Substitutions in a minibinder against an ascorbate-specific PTS system EIIA component

The surface covered by the binder was a stretch of hydrophobic helix and neighboring loops, with two histidines and several charged residues around it. It belonged to the ascorbate-specific PTS system EIIA component from Streptobacillus. All structures and binding effects described here were model predictions, and experiments might show otherwise.

Target sequence: MNIVDSLKDNKSIQLGKNVSNWQEAIELLFEPLLKNGSVKPEYPKAIIDRTNEIGPFYIIGPGIAMPHERGEMGAIKNAFTFLTLNDAIEFPTGEMIDILIGFSATDSETHIAEVIPQIVTLFDDEESFDRIRDKKTPEELLAYIEEIIK

Starting binder, 73 residues: QKYFEEYDFESFEEMEEFMEEIGVSEEFLRIFRFFKHDFEQFNEDELDEEEEEKFFEAMKNFVYRVAEKVLNR

Predicted structure:
């Protein structure tokens, strides 16, 4: 699964949205994947439940979170989804998040051997945090990600 | 070849300690710890040795690339 192709094919890039709380951010993030059958309704709920249980361990940078769960919690297809917020929202632990990059991986091989290596490559440069934030259209975002991953 | 391409890390703890010693930013350490945490959530019977090796190599490559930026800047 390639992140650029996944975001294109799923039409799962949402920029400049507004939510009232972090639970709504996770629900909105996965809404495109719910609509196209890539995840079950319980998948985003499981993410919220895990966050309440052990905290948002998936916060990976200033203002950036990667909400996800194990495939058995409701992943139907391998997919990426992307959301930015006009106003950052407070997550448990007090961190303010305005960029959310989610994924569903149907099995451990996809999760560990396909998804994670792409994320590692995308964020191996401190400038990536700011460059992602600077992209104003889905096309600009996809072009940037494609440049870094390829 | 680059200096750190000769490092053959034997554990995630070695990678983490190395990054801390050379002064890698908190953002990169947080990313590394996030991936380590995700890996640790899978039981040994959920991943075979090839998948584990592939992940370990990806993390080593991350460490090499990040270390290159820190040490060669």
């Amino acid at each position: 699964m390639n992140i650029v192709d996944s975001l294109k094919d799923n039409k799962s890039i949402q920029l400049g949205k507004n939510v009232s709380n972090w639970q709504e951010a996770i629900e909105l993030l996965f809404e495109p994947l719910l609509k196209n059958g890539s995840v079950k309704p319980e998948y985003p709920k499981a993410i919220i439940d895990r966050t309440n249980e052990i905290g948002p361990f998936y916060i990976i940078g200033p203002g950036i979170a990667m909400p996800h769960e194990r495939g058995e919690m409701g992943a139907i297809k391998n997919a990426f989804t992307f959301l930015t917020l006009n106003d950052a929202i407070e997550f448990p632990t007090g961190e303010m998040i305005d960029i959310l990059i989610g994924f569903s991986a149907t099995d451990s091989e996809t999760h560990i051997a396909e998804v994670i290596p792409q994320i590692v490559t995308l964020f191996d440069d401190e400038e990536s945090f700011d460059r992602i934030r600077d992209k104003k259209t889905p096309e600009e975002l996809l072009a940037y990600i494609e440049e870094i991953i390829k | 070849q680059k200096y750190f391409e000769e490092y053959d890390f034997e554990s995630f703890e070695e990678m983490e300690e190395f990054m801390e010693e050379i002064g890698v930013s908190e953002e990169f350490l947080r990313i590394f710890r996030f991936f380590k945490h995700d890996f640790e959530q899978f039981n040994e019977d959920e991943l075979d040795e090839e998948e584990e090796e592939k992940f370990f190599e990806a993390m080593k490559n991350f460490v090499y690339r990040v270390a290159e930026k820190v040490l060669n800047r």

The binder lay against this surface with its second and third helices. Each mutant was built on, and compared with, the working design, the best sequence up to that point. Substitutions were always in the binder, and the residues they touched were the target's.

The first mutant combined p.Asp38Ser and p.Lys54Arg. Asp38 had hydrogen-bonded to target His68 and His111, while Lys54 only grazed Ala113. The pair was expected to weaken the complex. No reliable binding arrangement emerged. Serine was probably too short to bridge both histidines, although the two substitutions were not tested separately.

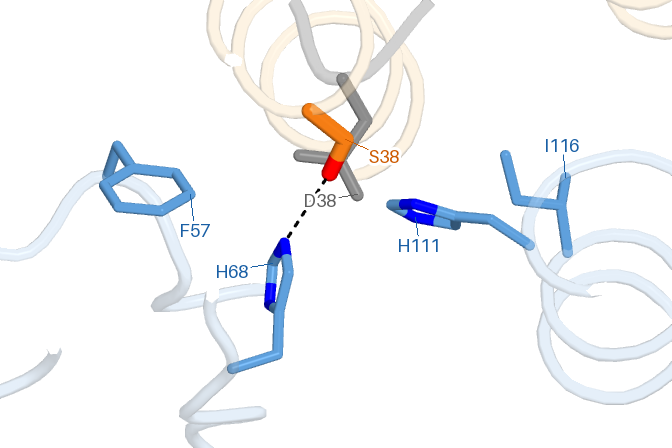
Binder p.Asp38Ser near target His68 and His111, with the old side chain gray, the new one orange and target residues blue. Only one of the repeated predictions is pictured each time, with dashes for its possible hydrogen bonds; only those that persist from model to model count as bonds in the text.

The substitution p.Phe62Leu altered a third-helix ring that rested on target Val120 and Asp124. With the working design as the baseline, it lowered predicted affinity. The mutant could not be placed with confidence; the smaller leucine may have covered Val120 less fully.

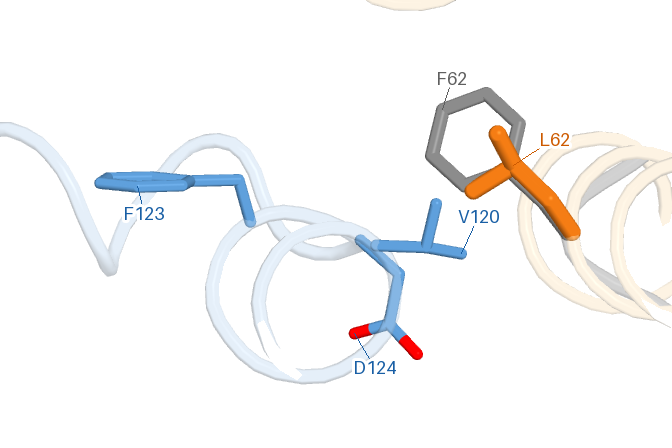
Binder p.Phe62Leu, laid onto the earlier design's pose, near target Val120, Phe123 and Asp124.

Next came p.Glu51Leu with p.Phe55Tyr. Glu51 had sat against the like-charged target Glu109, and Phe55 against Ile112 and Ile116. Together they improved modelled binding and were carried forward. Leu51 touched both Glu109 and Ile112, while Tyr55 kept the old ring's partners. Exchanging charge repulsion for hydrophobic contact was a plausible cause, though tyrosine may also have contributed.

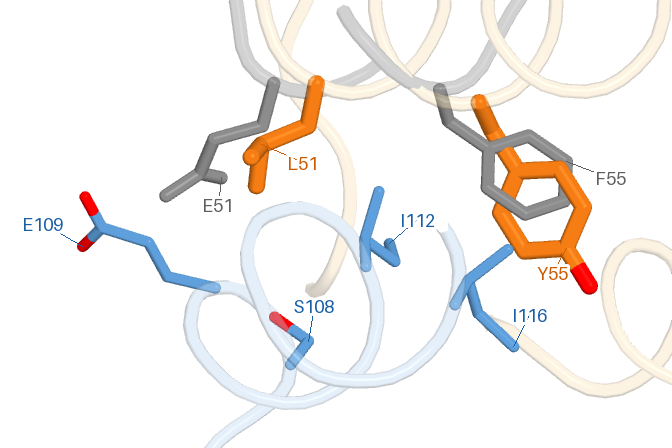
Binder p.Glu51Leu and p.Phe55Tyr near target Glu109, Ile112 and Ile116.

In p.Phe42Tyr, a hydroxyl was added to a ring lying on target Ser108, His111 and Ile112. This mutant's predicted binding underperformed the working design. Tyr42 kept those contacts and gained a hydrogen bond to His111, so the contacts did not explain the loss.

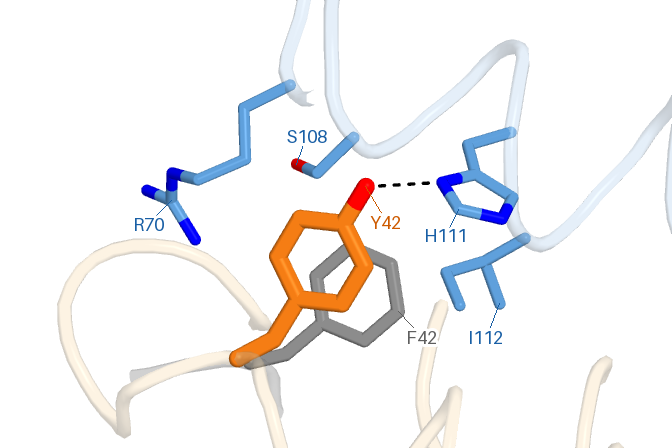
Binder p.Phe42Tyr near target Ser108, His111 and Ile112.

The substitutions p.Leu51Lys and p.Val66Glu replaced side chains touching target Glu109 and Ile112, and Asp124, respectively. In comparison to the working design, the mutant showed a large loss of predicted affinity. Its placement was uncertain. Lysine might have paired with Glu109, but likely suited Ile112 poorly, and Glu66 may have been repelled by Asp124.

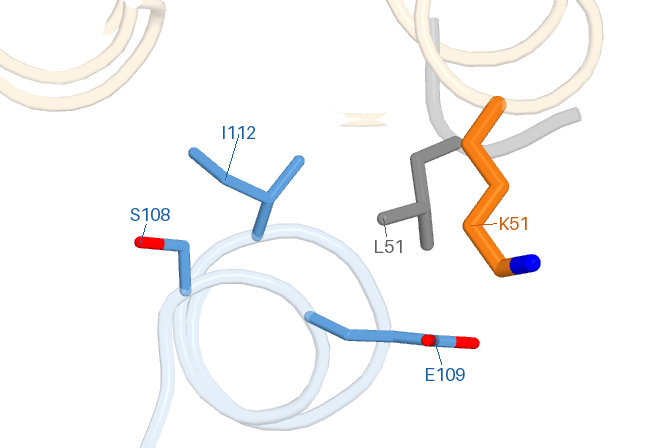
Binder p.Leu51Lys near target Ser108, Glu109 and Ile112.

Another mutant paired p.Glu27Arg with p.Phe28Trp. Glu27 had touched target Pro62 and lain near the like-charged Glu126, while Phe28 covered Asp124, Asp125 and Glu126. In this binder, the pair reduced computed binding. No dependable structure resulted. Arginine should have relieved the repulsion, so bulky tryptophan was a reasonable but unproven suspect.

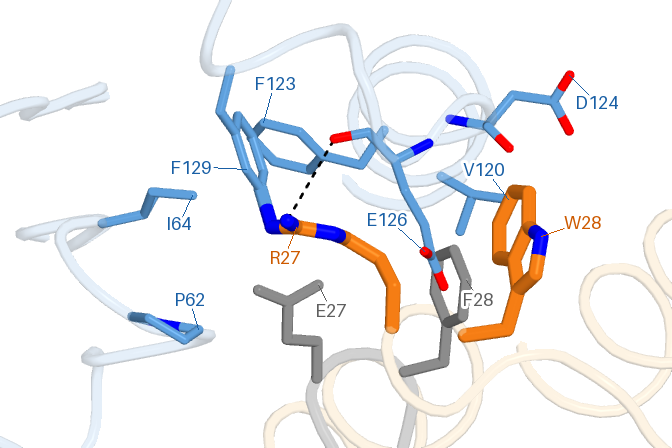
Binder p.Glu27Arg and p.Phe28Trp near target Pro62, Asp124, Glu126 and Phe129.

Two acids were introduced by p.Asn43Asp and p.Arg73Glu. Asn43 had only brushed target Arg70, whereas Arg73 formed a salt bridge with Glu126. The changes were expected to weaken the complex. Asp43 still hardly reached Arg70, and Glu73 had no stable partner, suggesting that a charge pair had been given up for nothing in return.

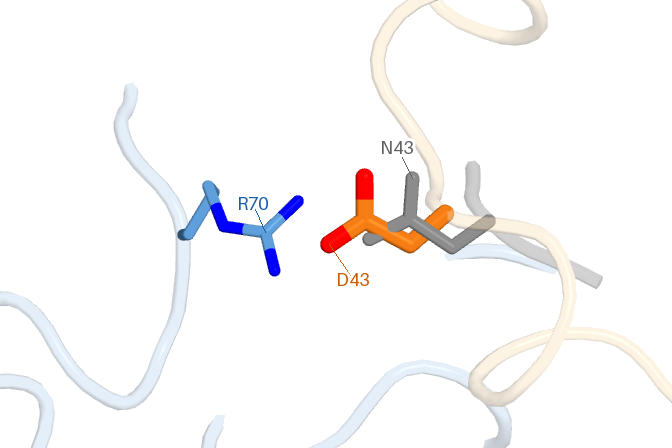
Binder p.Asn43Asp near target Arg70.

With p.Phe42Asn, a small polar group replaced the ring on target Ser108, His111 and Ile112. Against the working design, this lowered predicted affinity. No trustworthy pose was found. Since both tyrosine and asparagine fell short, the site appeared to prefer a wholly nonpolar side chain.

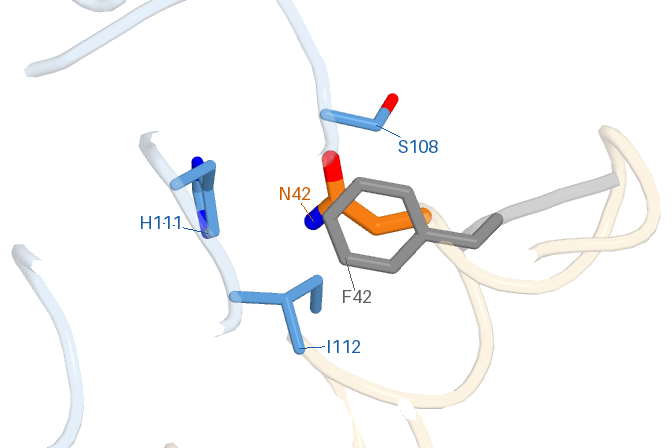
Binder p.Phe42Asn near target Ser108, His111 and Ile112.

The next mutant carried p.Leu51Val and p.Arg65Tyr. Leu51 had contacted target Glu109 and Ile112, and Arg65 had formed a salt bridge with Asp124. The combination weakened modelled binding, leaving the binder's position unclear. Valine has less reach and favors helices less than leucine, while tyrosine cannot supply a positive charge; either could have mattered.

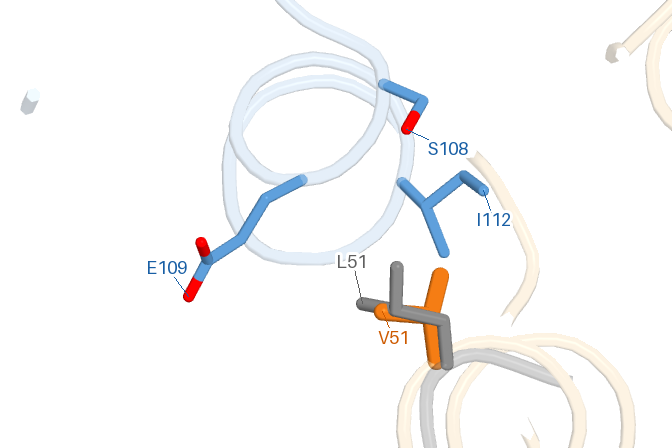
Binder p.Leu51Val, laid onto the earlier design's pose, near target Glu109 and Ile112.

The loop substitution p.Glu46Met removed an acid that paired with target Arg70, lay near Glu72 and made a backbone hydrogen bond to Ser108. Predicted binding fell short of the working design. Met46 merely skimmed Ser108, and binder Phe42 and Leu51 both lost Ile112. The polar links had probably steadied this end of the interface.

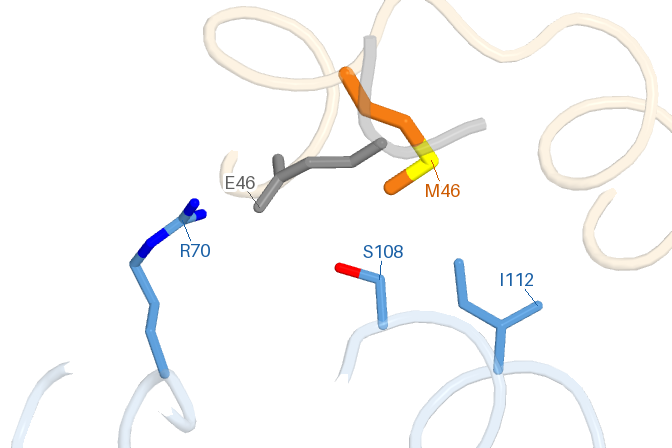
Binder p.Glu46Met near target Arg70, Ser108 and Ile112.

Then p.Phe35Leu was combined with p.Lys69Met. Phe35 had spanned target Ile116, Ile119 and Val120, while Lys69 touched Asp125 and hydrogen-bonded to the Asp124 backbone. Compared with the working design, the mutant showed a loss of computed affinity. Leu35 reached only Ile116, and Met69 lay on both aspartates without a hydrogen bond. Thinner hydrophobic packing and the missing polar link were both plausible causes.

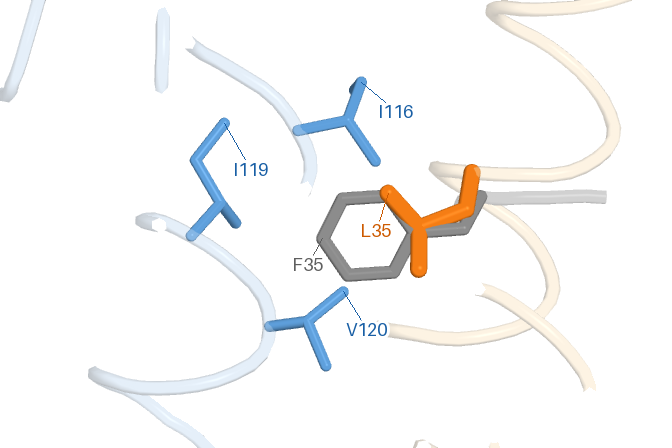
Binder p.Phe35Leu near target Ile116, Ile119 and Val120.

The substitution p.Phe28Tyr added a hydroxyl to the ring on target Asp124, Asp125 and Glu126. In this binder, it greatly boosted predicted binding and was kept. Tyr28 stayed on Asp125 and Glu126 and hydrogen-bonded to the Glu126 backbone, while binder Arg30 and Ile31 gained contact with Ile60. Tyrosine likely suited this polar edge because it could both pack and bond.

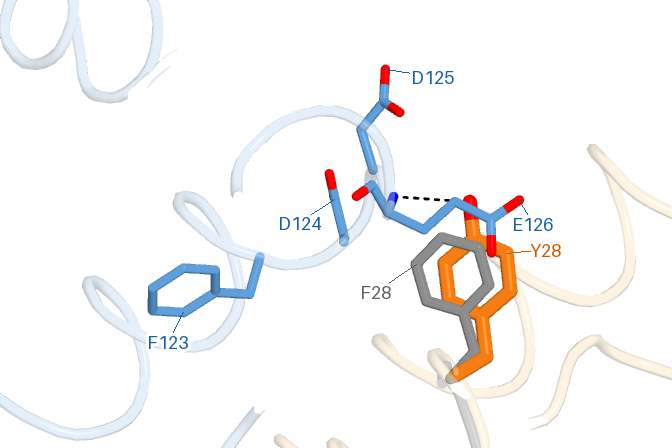
Binder p.Phe28Tyr near target Asp124, Asp125 and Glu126.

One mutant joined p.Tyr28Gln, p.Ile31Phe, p.Phe42Leu and p.Arg65Lys. Tyr28 had bonded to target Glu126; Ile31 had touched Ile60, Phe123 and Phe129; Phe42 had covered Ser108, His111 and Ile112; and Arg65 had paired with Asp124. The set was expected to leave the complex about as strong as before, and was not adopted. Gln28 lost the hydrogen bond, Phe31 added Ile119 and Val120, Leu42 lost Ser108, and Lys65 preserved the salt bridge. Gains and losses may have cancelled.

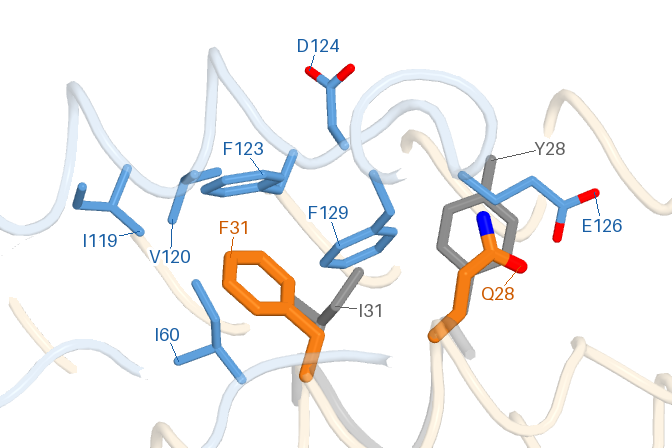
Binder p.Ile31Phe and p.Tyr28Gln near target Ile60, Ile119, Val120, Phe123, Glu126 and Phe129.

Tested alone, p.Ile31Phe enlarged the side chain facing target Ile60, Phe123 and Phe129. Relative to the working design, it sharply lowered predicted affinity. Phe31 gained Ile119 and Val120 but lost Phe129, and binder Asn43 lost a hydrogen bond to Glu72. These shifts hardly explained so large a drop, but the contrast with the preceding mutant suggested that the ring's fit depended on other binder positions.

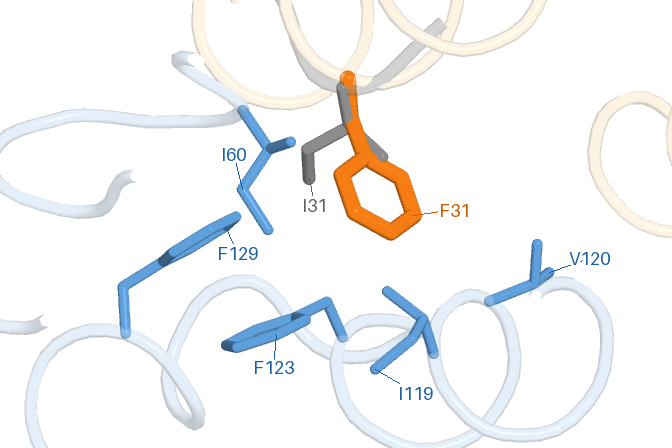
Binder p.Ile31Phe near target Ile60, Ile119, Val120, Phe123 and Phe129.

In p.Ala58Ile, a larger side chain replaced one that scarcely reached target Ile116 and Val120. It improved modelled binding and entered the working design. Ile58 packed against Ile116 and Pro117, probably filling a hydrophobic gap. Binder Lys54 gained Ile112 and Ala113, and the Tyr28 hydrogen bond moved to the Asp124 backbone.

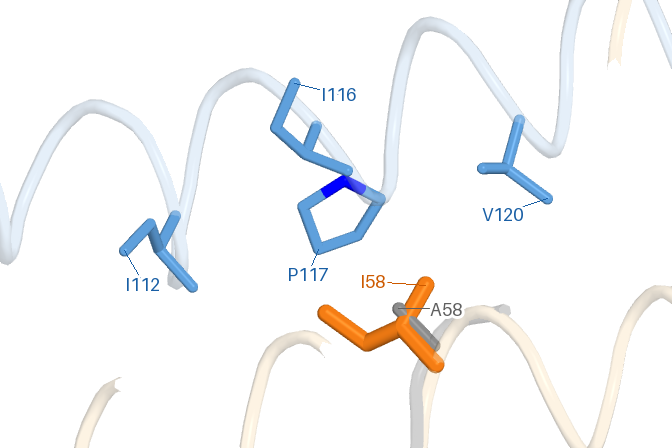
Binder p.Ala58Ile near target Ile116, Pro117 and Val120.

Next, p.Glu27Lys, p.Ile31Phe, p.Gln41Phe and p.Phe42Leu were made together. Glu27 had sat against target Glu126, Ile31 against Phe129, Gln41 against Phe57, and Phe42 against Ser108, His111 and Ile112. The mutant's predicted binding outperformed the working design, and all four were retained. Lys27 formed a salt bridge with Asp130, and Phe31 spanned Ile60, Ile119, Val120, Phe123 and Phe129. Phe41 lay among Arg50, Phe57, Glu69 and Arg70, while Leu42 kept His111 and Ile112 and hydrogen-bonded through its backbone to Arg70. No single change could be credited, but both mutants that tolerated Phe31 also had Leu42, hinting that the smaller residue let the helix settle differently.

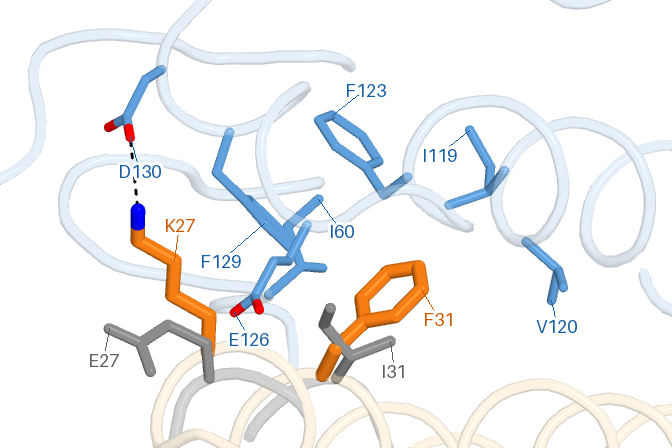
Binder p.Ile31Phe and p.Glu27Lys near target Ile60, Phe123, Glu126, Phe129 and Asp130.

A further mutant combined p.Phe35Trp, p.His37Asn, p.Asp38Leu and p.Phe41His. Phe35 had rested on target Ile116 and Val120, His37 had grazed Phe57, Asp38 had bonded to His68 and His111, and Phe41 had touched Arg50, Phe57, Glu69 and Arg70. In comparison to the working design, it showed a large loss of predicted affinity. Trp35 added Met66 and Ile119, but Leu38 hardly touched the histidines, and neither Asn37 nor His41 held a lasting contact. Losing the histidine bonds and the Phe41 packing probably outweighed any benefit.

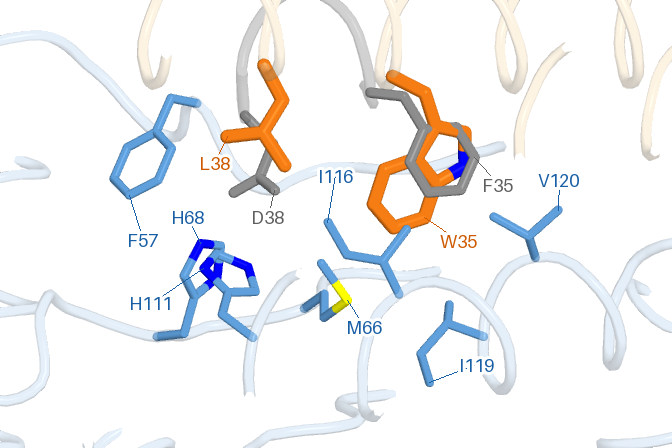
Binder p.Phe35Trp and p.Asp38Leu near target Met66, His68, His111, Ile116 and Val120.

The best design overall carried p.Glu27Lys, p.Phe28Tyr, p.Ile31Phe, p.Gln41Phe, p.Phe42Leu, p.Glu51Leu, p.Phe55Tyr and p.Ala58Ile. It was predicted to bind far better than the starting binder, with a confidently modelled interface.

Final binder sequence: QKYFEEYDFESFEEMEEFMEEIGVSEKYLRFFRFFKHDFEFLNEDELDEELEEKYFEIMKNFVYRVAEKVLNR

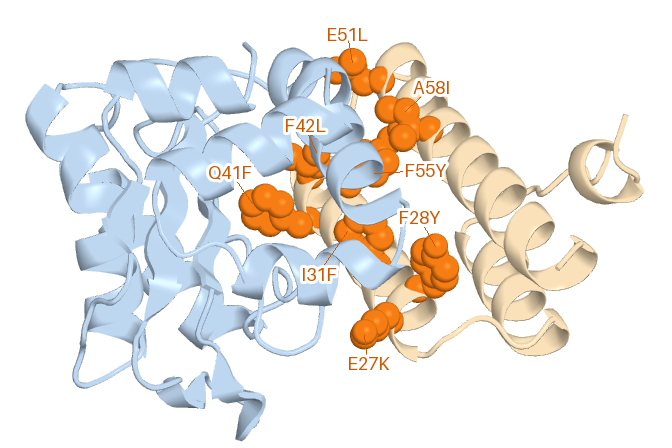
The final complex, with the target pale blue, the binder pale orange and side chains that differ from the start as orange spheres.

For this target, the predictions favored broad hydrophobic coverage of the helix from Ile112 to Phe123 and the adjoining loops. Binder Phe31, Phe34, Phe35, Leu42, Leu51, Tyr55, Ile58 and Phe62 supplied it, with Phe41 extending the contact to target Phe57. Around this core they favored matched polar partners: Asp38 for target His68 and His111, Tyr28 for the backbone of Asp124 and Glu126, and basic residues at 27, 65 and 69 for the acidic edge from Asp124 to Asp130.

They disfavored polar side chains at binder position 42, leucine at 62 and methionine in place of Glu46. On evidence from combined substitutions only, they also argued against replacing Asp38, shrinking Phe35 and placing acids beside target acids. Extra contacts alone were not enough: Phe31 was favored only alongside other substitutions, and an added hydroxyl improved predicted binding at position 28 but weakened it at 42.